# A minibinder against a Trichoderma carbohydrate esterase

The starting design was a 67-residue minibinder modelled against a carbohydrate esterase family 16 protein from Trichoderma. Its first strand paired with a target strand, its helix lay across a largely nonpolar surface, and its N-terminal loop reached a neighbouring helix. All structures and binding outcomes here are computed predictions, with no experimental measurements behind them.

Target sequence: MPTWLAESHLASAHSPHEKFYTGSADDTLYAMWIGVNDIGKKNIFIDSQTPGTSLTTFTDCVFTTFDRIYKNGGRKFVLMNVPPLELHPIYATPENKGVPPGTPDWPNKPSNLTEVSFKMYEYTTAVNEIFKFQVPFQQHVAKRYPGAKWAIYDVNSLFKDIHRNPQKYLNGTTPLDVLDFIHHCEAGAANLAQNFMDVINGESKFATYW

Starting binder: MDSFLEAILLRIFRDDDGEFVVEFFVSGDSENVPFFFSFFFPPPLPPLFDFLASLFFRFLRRRRRRS

The two are predicted to dock like this:
């Protein structure tokens, strides 16, 4: 493990009960959740993006946005990563209740649904790995945001845990279709909001701090 | 493009009266004007949770229809 990454993991070791966001008069929190449509079926996934655009230019734009927030006084950042879109009906396999090709939403969807799903898995994984390593690098090696603090909210792992353990997260007597969990806005939204609260309190198991 | 289309950006802070303010951007409308909304919540956080749950509900619901 690189020294700078190990040192970043220990940045707040002296305050294990410290909240990430205190709500004091000067404590402003900025959270961003982005990437779903940038990597999706109307853009990079089907190669319809502006020439010169890629997964890495997308992630560069995320940090350019935090540059602007920093210039305007932002010092507390939450980056919510990309959910497991390979489980979304648009991209999922037939085994995971993926929609067949030829719907109005994607008339020319490729027929090999396993390849579609694996491609989306690769894209979400690549972007989320870039976030995972770029945040500590930009913060503690490049020192791009002096005095700022980060949380990465691993929404991807949260939704995968819901997918694998629907009874743990769902309040109904009948398990929901797990492929549609992202679509079951009430249940997904409540879990996403509860874990967001846990992130800002420094208590989430789906958070990494820097 | 200055902002990321179809994104949520949240700004959470406390105003001069000690009330929580949540400002949010929903970017990615094809008409391309980010909307900035401000809501005021007295502490403690249950109103913030309810707001976030409603916001995420609408965002996830909109994502389904656009897909």
């Amino acid at each position: 493990m690189p020294t700078w990454l190990a040192e970043s993991h220990l940045a707040s070791a002296h305050s294990p009960h410290e909240k990430f966001y205190t709500g004091s008069a000067d404590d402003t929190l900025y959270a961003m959740w982005i990437g779903v449509n940038d990597i999706g079926k109307k853009n990079i996934f089907i190669d319809s993006q502006t020439p010169g655009t890629s997964l890495t230019t997308f992630t560069d734009c995320v940090f350019t946005t935090f540059d602007r927030i920093y210039k305007n006084g932002g010092r507390k950042f939450v980056l919510m990563n990309v959910p497991p879109l390979e489980l979304h009906p648009i991209y999922a396999t037939p085994e995971n209740k993926g929609v067949p090709p030829g719907t109005p939403d994607w008339p020319n969807k490729p027929s090999n649904l396993t390849e579609v799903s694996f491609k989306m898995y690769e894209y979400t994984t690549a972007v989320n790995e870039i976030f995972k390593f770029q945040v500590p690098f930009q913060q503690h090696v490049a020192k791009r945001y002096p005095g700022a603090k980060w949380a990465i909210y691993d929404v991807n792992s949260l939704f995968k845990d819901i997918h694998r353990n629907p009874q743990k997260y769902l309040n109904g007597t009948t398990p929901l279709d797990v492929l549609d969990f992202i679509h079951h806005c009430e249940a997904g939204a409540a879990n996403l909001a509860q874990n967001f609260m846990d992130v800002i309190n420094g208590e989430s198991k789906f958070a990494t701090y820097w | 493009m200055d902002s990321f289309l179809e994104a949520i950006l949240l700004r959470i802070f406390r105003d001069d009266d000690g009330e929580f303010v949540v400002e949010f951007f929903v970017s990615g409308d094809s008409e391309n004007v980010p909307f900035f909304f401000s809501f005021f919540f007295p502490p403690p956080l249950p109103p913030l949770f309810d707001f976030l749950a409603s916001l995420f509900f609408r965002f996830l619901r909109r994502r389904r229809r656009r897909s």

Each step altered the current lead, initially the starting design. Changes always refer to the binder, and target residues are identified as such.

## The paired strand

Step 1, p.Arg11Thr/p.Ile12Asn, was predicted to bind more weakly than the current lead. No reliable pose emerged. Arg11 had hydrogen-bonded to target Tyr30, while Ile12 had packed against target Tyr21, Leu29 and Phe196. Polar asparagine probably suited that nonpolar cluster poorly, although either change could have been responsible.

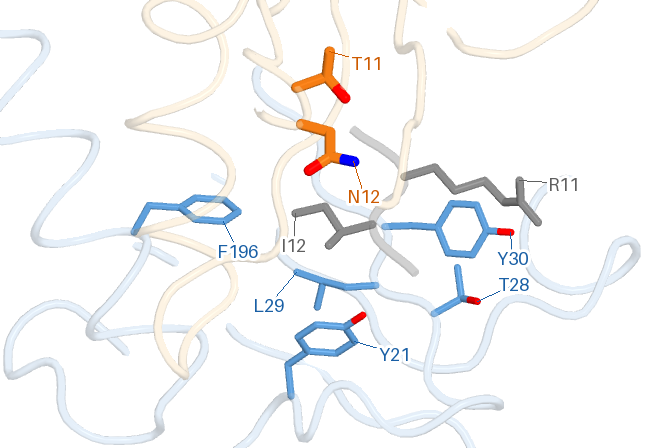
p.Arg11Thr/p.Ile12Asn overlaid on the earlier pose near target Tyr21, Leu29, Tyr30 and Phe196, with old side chains gray, new ones orange and target residues blue. Dashes in these pictures mark polar contacts in a single prediction; a bond that most other predictions lack is treated as absent in the text.

Next to the current lead, the p.Phe13Arg variant of step 2 was predicted to bind about equally well. Arginine preserved the packing on target Thr28 and added a backbone hydrogen bond with target Tyr21, while small contacts came and went elsewhere. An aromatic ring seemed dispensable here, but the change was not kept.

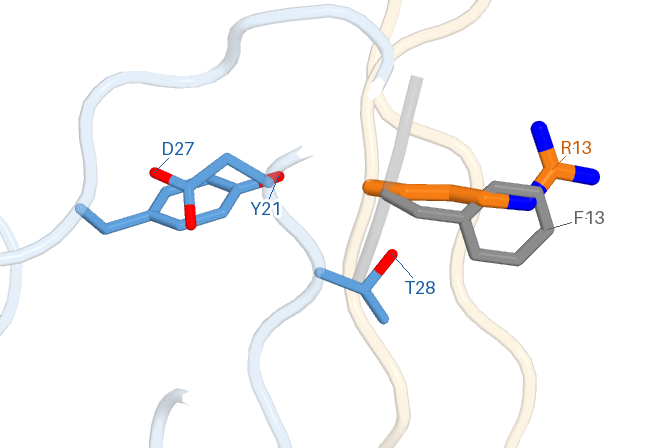
p.Phe13Arg beside target Tyr21, Asp27 and Thr28.

Step 3, p.Arg11Leu/p.Arg14Gln, sent predicted binding downward. The complex could not be modelled confidently. Leucine could not reproduce Arg11's hydrogen bond to target Tyr30, and the shorter glutamine may have missed the backbone of target Gly23, which Arg14 had reached.

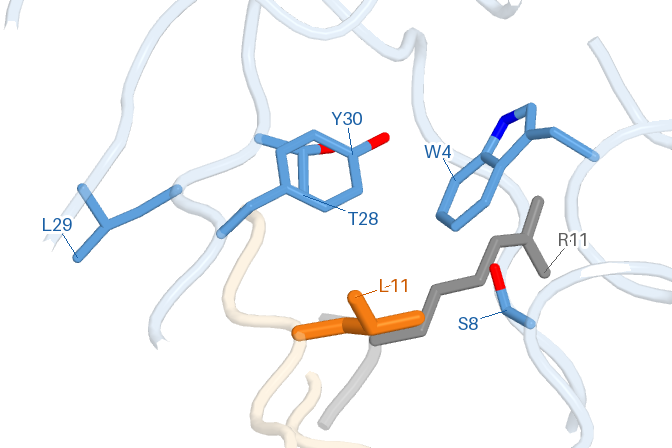
p.Arg11Leu with target Thr28, Leu29 and Tyr30.

## The helix and flanking loops

In step 4, p.Glu6Arg/p.Phe56Ile gave weaker predicted binding than the current lead. Its placement was uncertain. Loop residue Glu6 had hydrogen-bonded to target Asn37, and the helical Phe56 had nestled among target Met80, Ala189, Leu192, Ala193 and Phe196. Charge reversal at the first site or an underfilled pocket at the second could explain the loss.

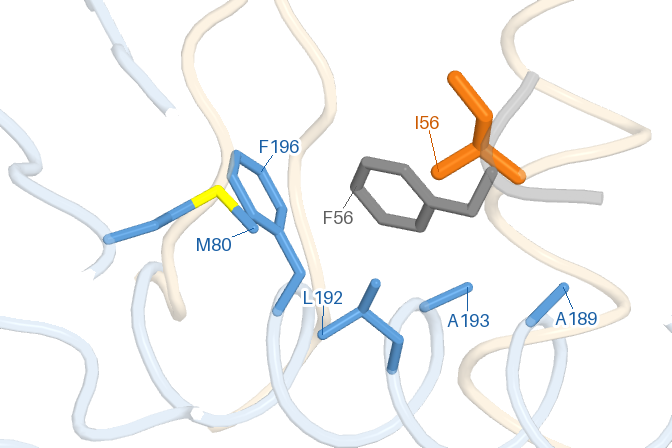
p.Phe56Ile overlaid on the earlier pose among target Met80, Ala189, Leu192, Ala193 and Phe196.

The step 5 variant, p.Leu52Glu/p.Leu60Tyr, was expected to bind worse than the current lead. It found no convincing pose. Glutamate put a charge where Leu52 had met target Phe196, and tyrosine may have been too bulky where Leu60 had fitted against target Cys185, Gly188 and Ala189.

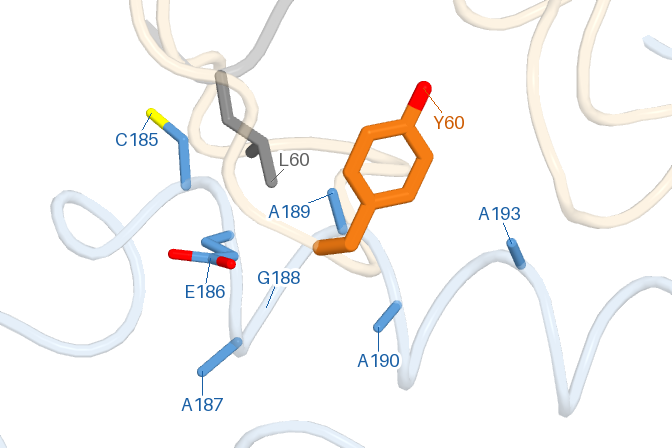
p.Leu60Tyr overlaid on the earlier pose beside target Cys185, Gly188 and Ala189.

With p.Leu52Tyr/p.Ser67Arg in step 6, predicted binding moved downward. The model did not settle on an arrangement. Tyrosine might have crowded target Phe196, while arginine brought a long, charged side chain to the spot where the terminal serine had touched target Ile90.

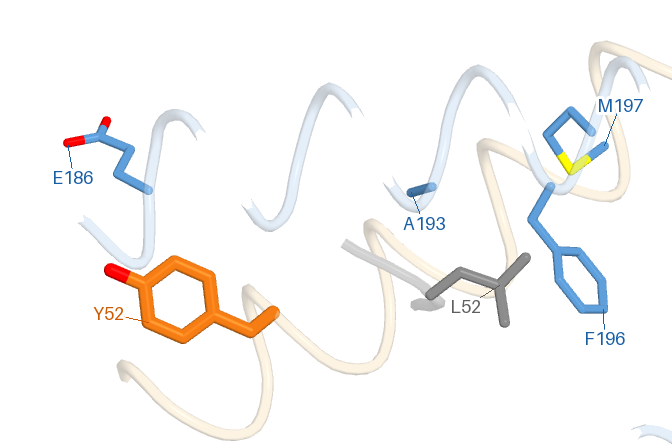
p.Leu52Tyr overlaid on the earlier pose near target Ala193, Phe196 and Met197.

## The strand and the helix's C-terminal turns

Step 7, p.Ile12His/p.Arg61Ile, was computed to be a weaker binder than the current lead. No dependable pose was obtained. Arg61 had only grazed target Cys185, so the likelier cause was a polar ring replacing Ile12 in its nonpolar cluster, though the changes were not separated.

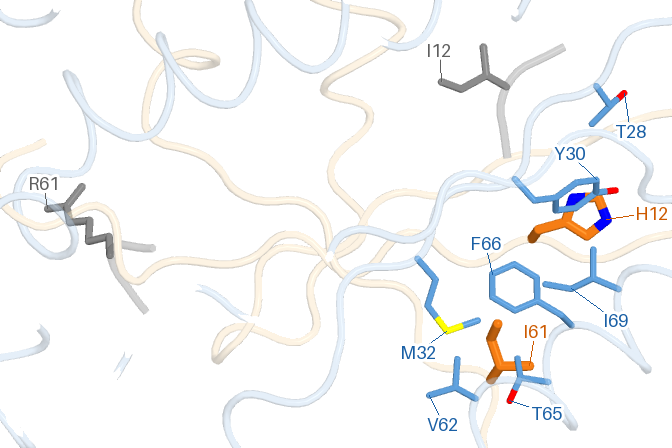
p.Ile12His/p.Arg61Ile overlaid on the earlier pose, with target Thr28, Tyr30, Met32 and Ile69.

Beside the current lead, p.Arg11Phe/p.Arg61Phe in step 8 was predicted to bind worse. Its position on the target was unresolved. Phenylalanine could not replace Arg11's hydrogen bond to target Tyr30, and a ring at position 61 had little existing contact to build on. Every replacement of Arg11 had fared poorly, but always alongside another change.

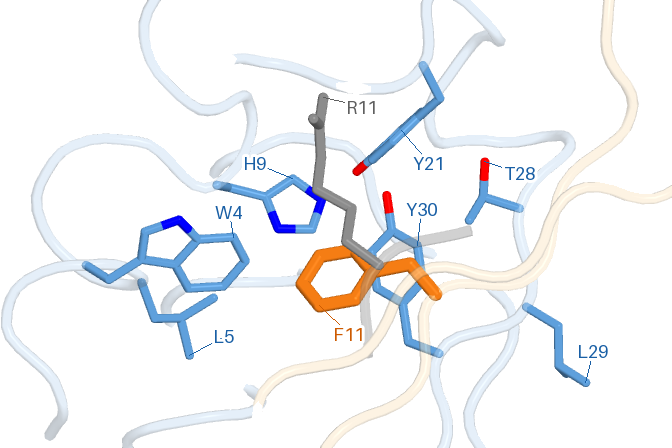
p.Arg11Phe with target Tyr21, Thr28 and Tyr30.

Step 9, p.Ile8Met/p.Arg64Glu, moved predicted binding sharply upward. Met8 kept the backbone hydrogen bond to target Trp33 and added packing against it, plausibly because a flexible side chain could follow the ring. Glu64 gave up arginine's hydrogen bond to target His183 but packed against both that residue and target Cys185. Neither change could be credited alone, and both entered the current lead.

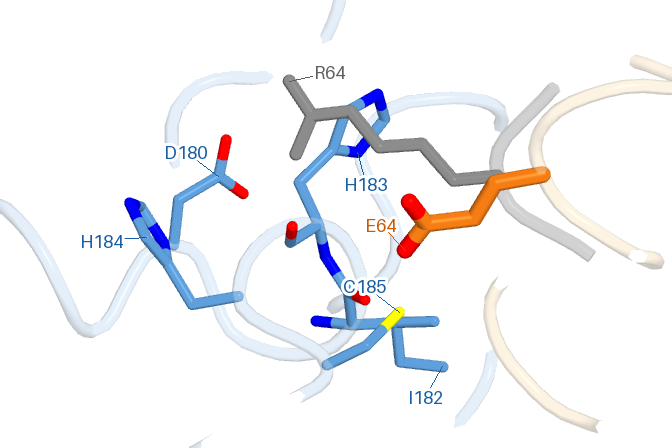
p.Arg64Glu near target Asp180, His183 and Cys185.

## The loops and the helix face

In step 10, p.Phe4Ile/p.Leu5Asn gave weaker predicted binding than the current lead. Ile4 still touched target Ile34, Phe58 and Cys61 but no longer reached target Val62. Asn5 gained hydrogen bonds to target Asp38, which apparently did not compensate for the reduced nonpolar packing.

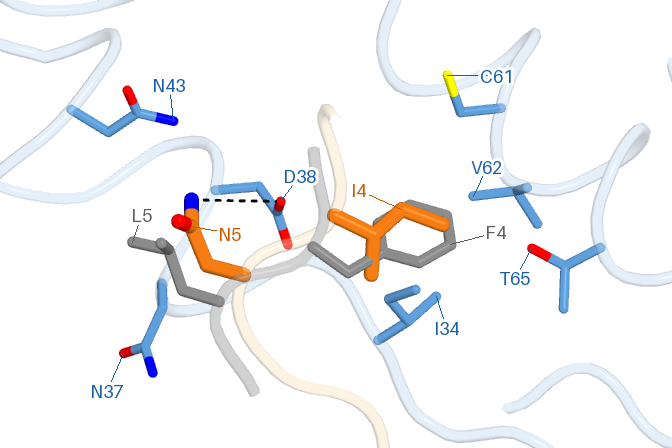
p.Phe4Ile/p.Leu5Asn with target Ile34, Asn37, Asp38, Cys61 and Val62.

Next to the current lead, the p.Glu6Thr variant of step 11 was modelled as binding far worse. The shorter threonine lost the hydrogen bond to target Asn37, and nearby Phe4 lost its packing on target Ile34, Phe58 and Cys61. Glutamate may therefore have helped position the whole loop.

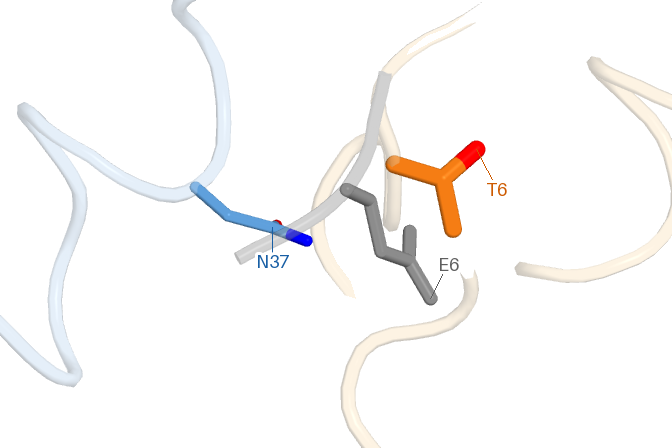
p.Glu6Thr beside target Asn37.

Step 12, p.Leu45Tyr/p.Leu52Tyr/p.Ser67His, turned predicted binding steeply downward. No credible pose remained. Leu45 had rested on target Tyr21, Leu52 had packed against target Ala193, Phe196 and Met197, and Ser67 had made only glancing contact. As in step 6, tyrosine at position 52 may have been too large, but it was never tested alone.

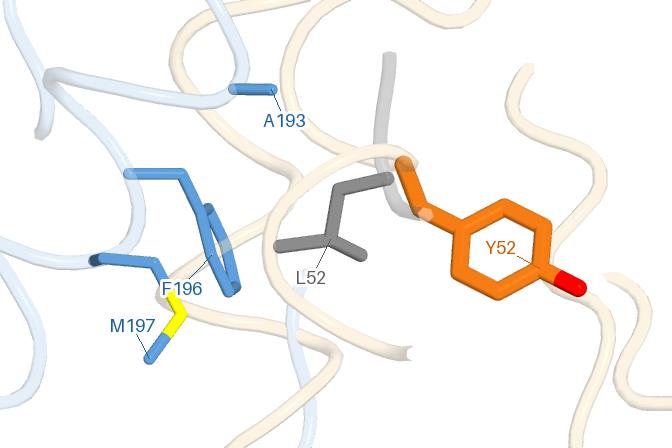
p.Leu52Tyr overlaid on the earlier pose beside target Ala193, Phe196 and Met197.

Step 13, p.Phe4Trp/p.Phe57Tyr, was predicted to be much weaker than the current lead. The binder shifted, and Trp4 lay against target Leu85 and His88, away from phenylalanine's former site. Tyr57 kept target Glu186 but exchanged target Cys185 for Ala189, and Met8 lost its packing on target Trp33. Tryptophan perhaps exceeded the space available.

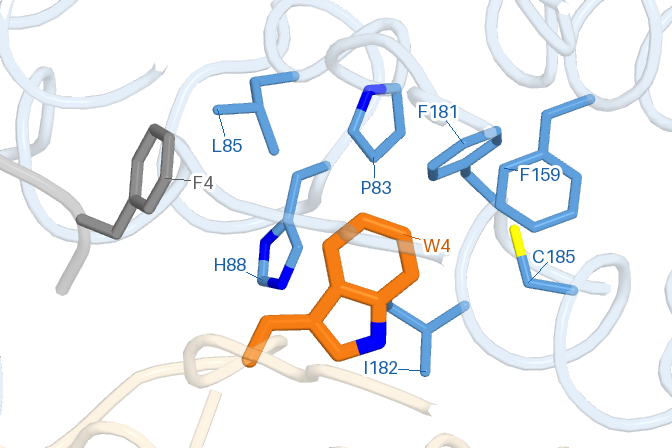
p.Phe4Trp near target Pro83, Leu85 and His88, with the old binder overlaid on the new pose.

Compared with the current lead, p.Phe49Ile in step 14 was expected to bind far worse. At this helix position, isoleucine retained contact with target Met197 but lost target Gln194, and Met8's packing on target Trp33 also disappeared. The broad aromatic ring may have helped seat the binder as a whole.

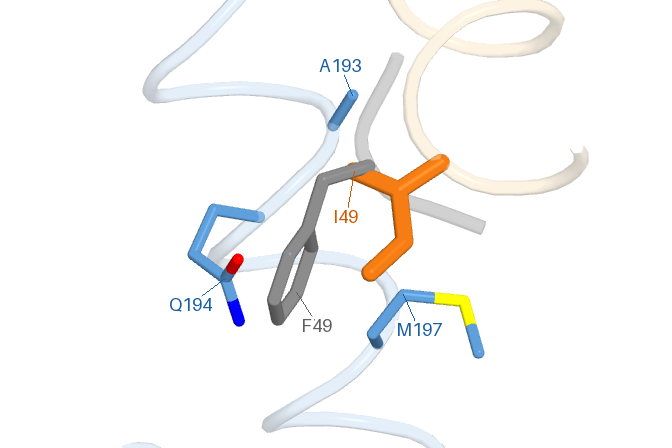
p.Phe49Ile with target Ala193, Gln194 and Met197.

For p.Leu48Lys in step 15, the predicted direction of binding was strongly downward. The variant could not be placed with confidence. Leu48, in the loop before the helix, had covered target Met197, whose nonpolar side chain was probably a poor partner for charged lysine.

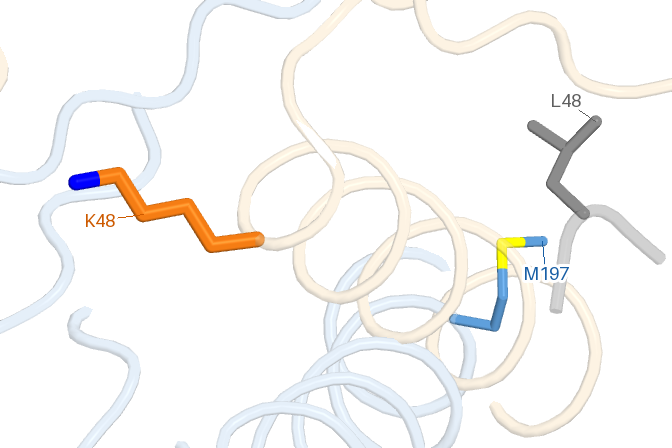
p.Leu48Lys overlaid on the earlier pose beside target Met197.

## The rim of the interface

Step 16, p.Asp2Pro/p.Phe57Asn/p.Ser67Leu, gave stronger predicted binding than the current lead. Pro2 packed on target Cys61, where aspartate had made no steady contact, and Leu67 packed on target His88 and Ile90, beyond serine's light touch. Asn57 kept target Glu186 but lost target Cys185. Added nonpolar contact at the termini may have helped, though no change was isolated. All three were carried forward.

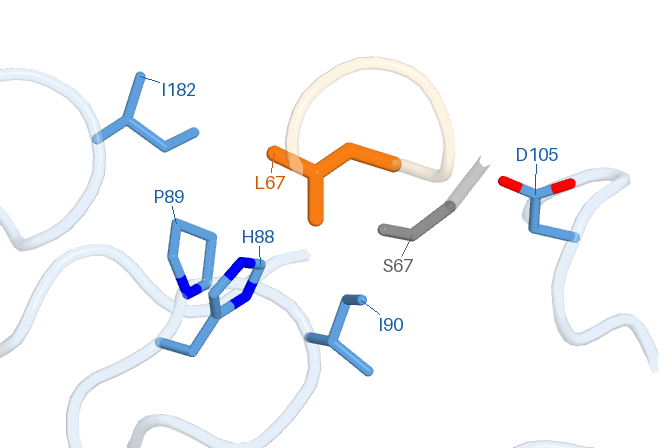
p.Ser67Leu near target His88, Pro89 and Ile90, with the old binder overlaid on the new pose.

Next to the current lead, the p.Arg66Asn variant of step 17 was predicted to bind better. Arg66, at the helix's end, had only brushed target Asn37, Lys41 and Lys42, whereas Asn66 formed a backbone hydrogen bond with that last lysine. Binder Glu64 gained a hydrogen bond to target His88, although binder Glu31 lost a salt bridge to target Lys42. Removing positive charge near the lysines plausibly helped, and the variant became the current lead.

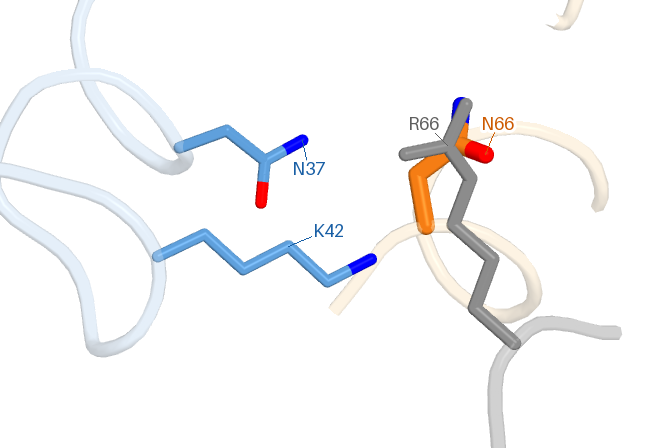
p.Arg66Asn beside target Asn37 and Lys42, with the old binder overlaid on the new pose.

Step 18, p.Glu6Thr/p.Arg62Val, drove predicted binding far downward. Thr6 kept the hydrogen bond to target Asn37 this time, and neither residue at helix position 62 steadily touched the target. Yet the pose shifted, and Leu48, Phe49 and Leu52 lost contacts with target Met197, Gln194 and Ala193, respectively. Contacts at the changed positions did not explain this, so that hydrogen bond alone was unlikely to account for glutamate's value.

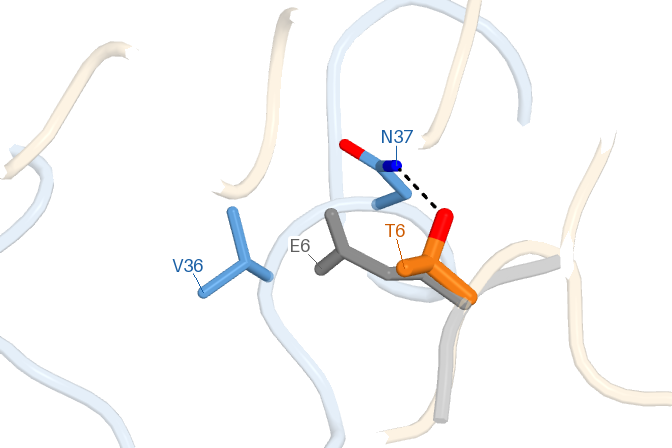
p.Glu6Thr with target Val36 and Asn37.

## What the target favors

The best design came from step 17 and carried p.Asp2Pro/p.Ile8Met/p.Phe57Asn/p.Arg64Glu/p.Arg66Asn/p.Ser67Leu. Its interface was modelled confidently, and its predicted binding was far better than the starting design's.

Final binder: MPSFLEAMLLRIFRDDDGEFVVEFFVSGDSENVPFFFSFFFPPPLPPLFDFLASLFNRFLRRRERNL

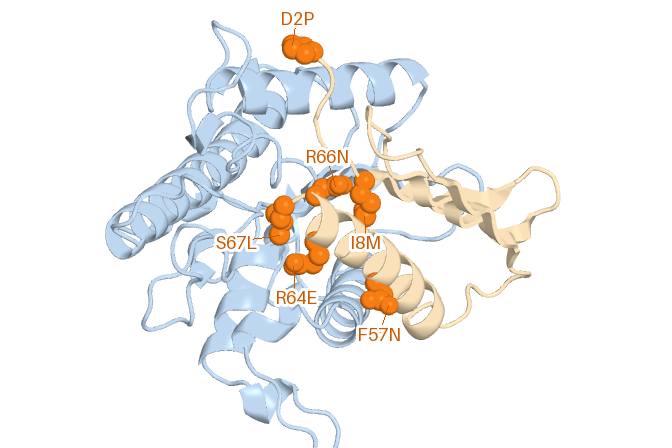
The final complex, with the target pale blue, the binder pale orange and side chains differing from the start shown as orange spheres.

The predictions favored a binder strand paired with target Leu29, Ala31 and Trp33, offering flexible, nonpolar Met8, hydrogen-bonding Arg11 and aliphatic Ile12. They also favored nonpolar cover for the target helix around Ala189 to Met197, from leucines 48, 52 and 60 and phenylalanines 49 and 56. In the N-terminal loop, Phe4 suited the patch around target Phe58, and Glu6 belonged beside target Asn37. At the other end, the preferred combination was Glu64 and Leu67 near target His88, with neutral Asn66 by target Lys42.

The clearest changes to avoid, each tested alone, were threonine at position 6, lysine at 48 and isoleucine at 49. Combined changes also cautioned against polar residues at 12, charge or extra bulk at 52, and resizing residues 4, 56 or 60. Positions 13 and 57 appeared able to do without their aromatic rings.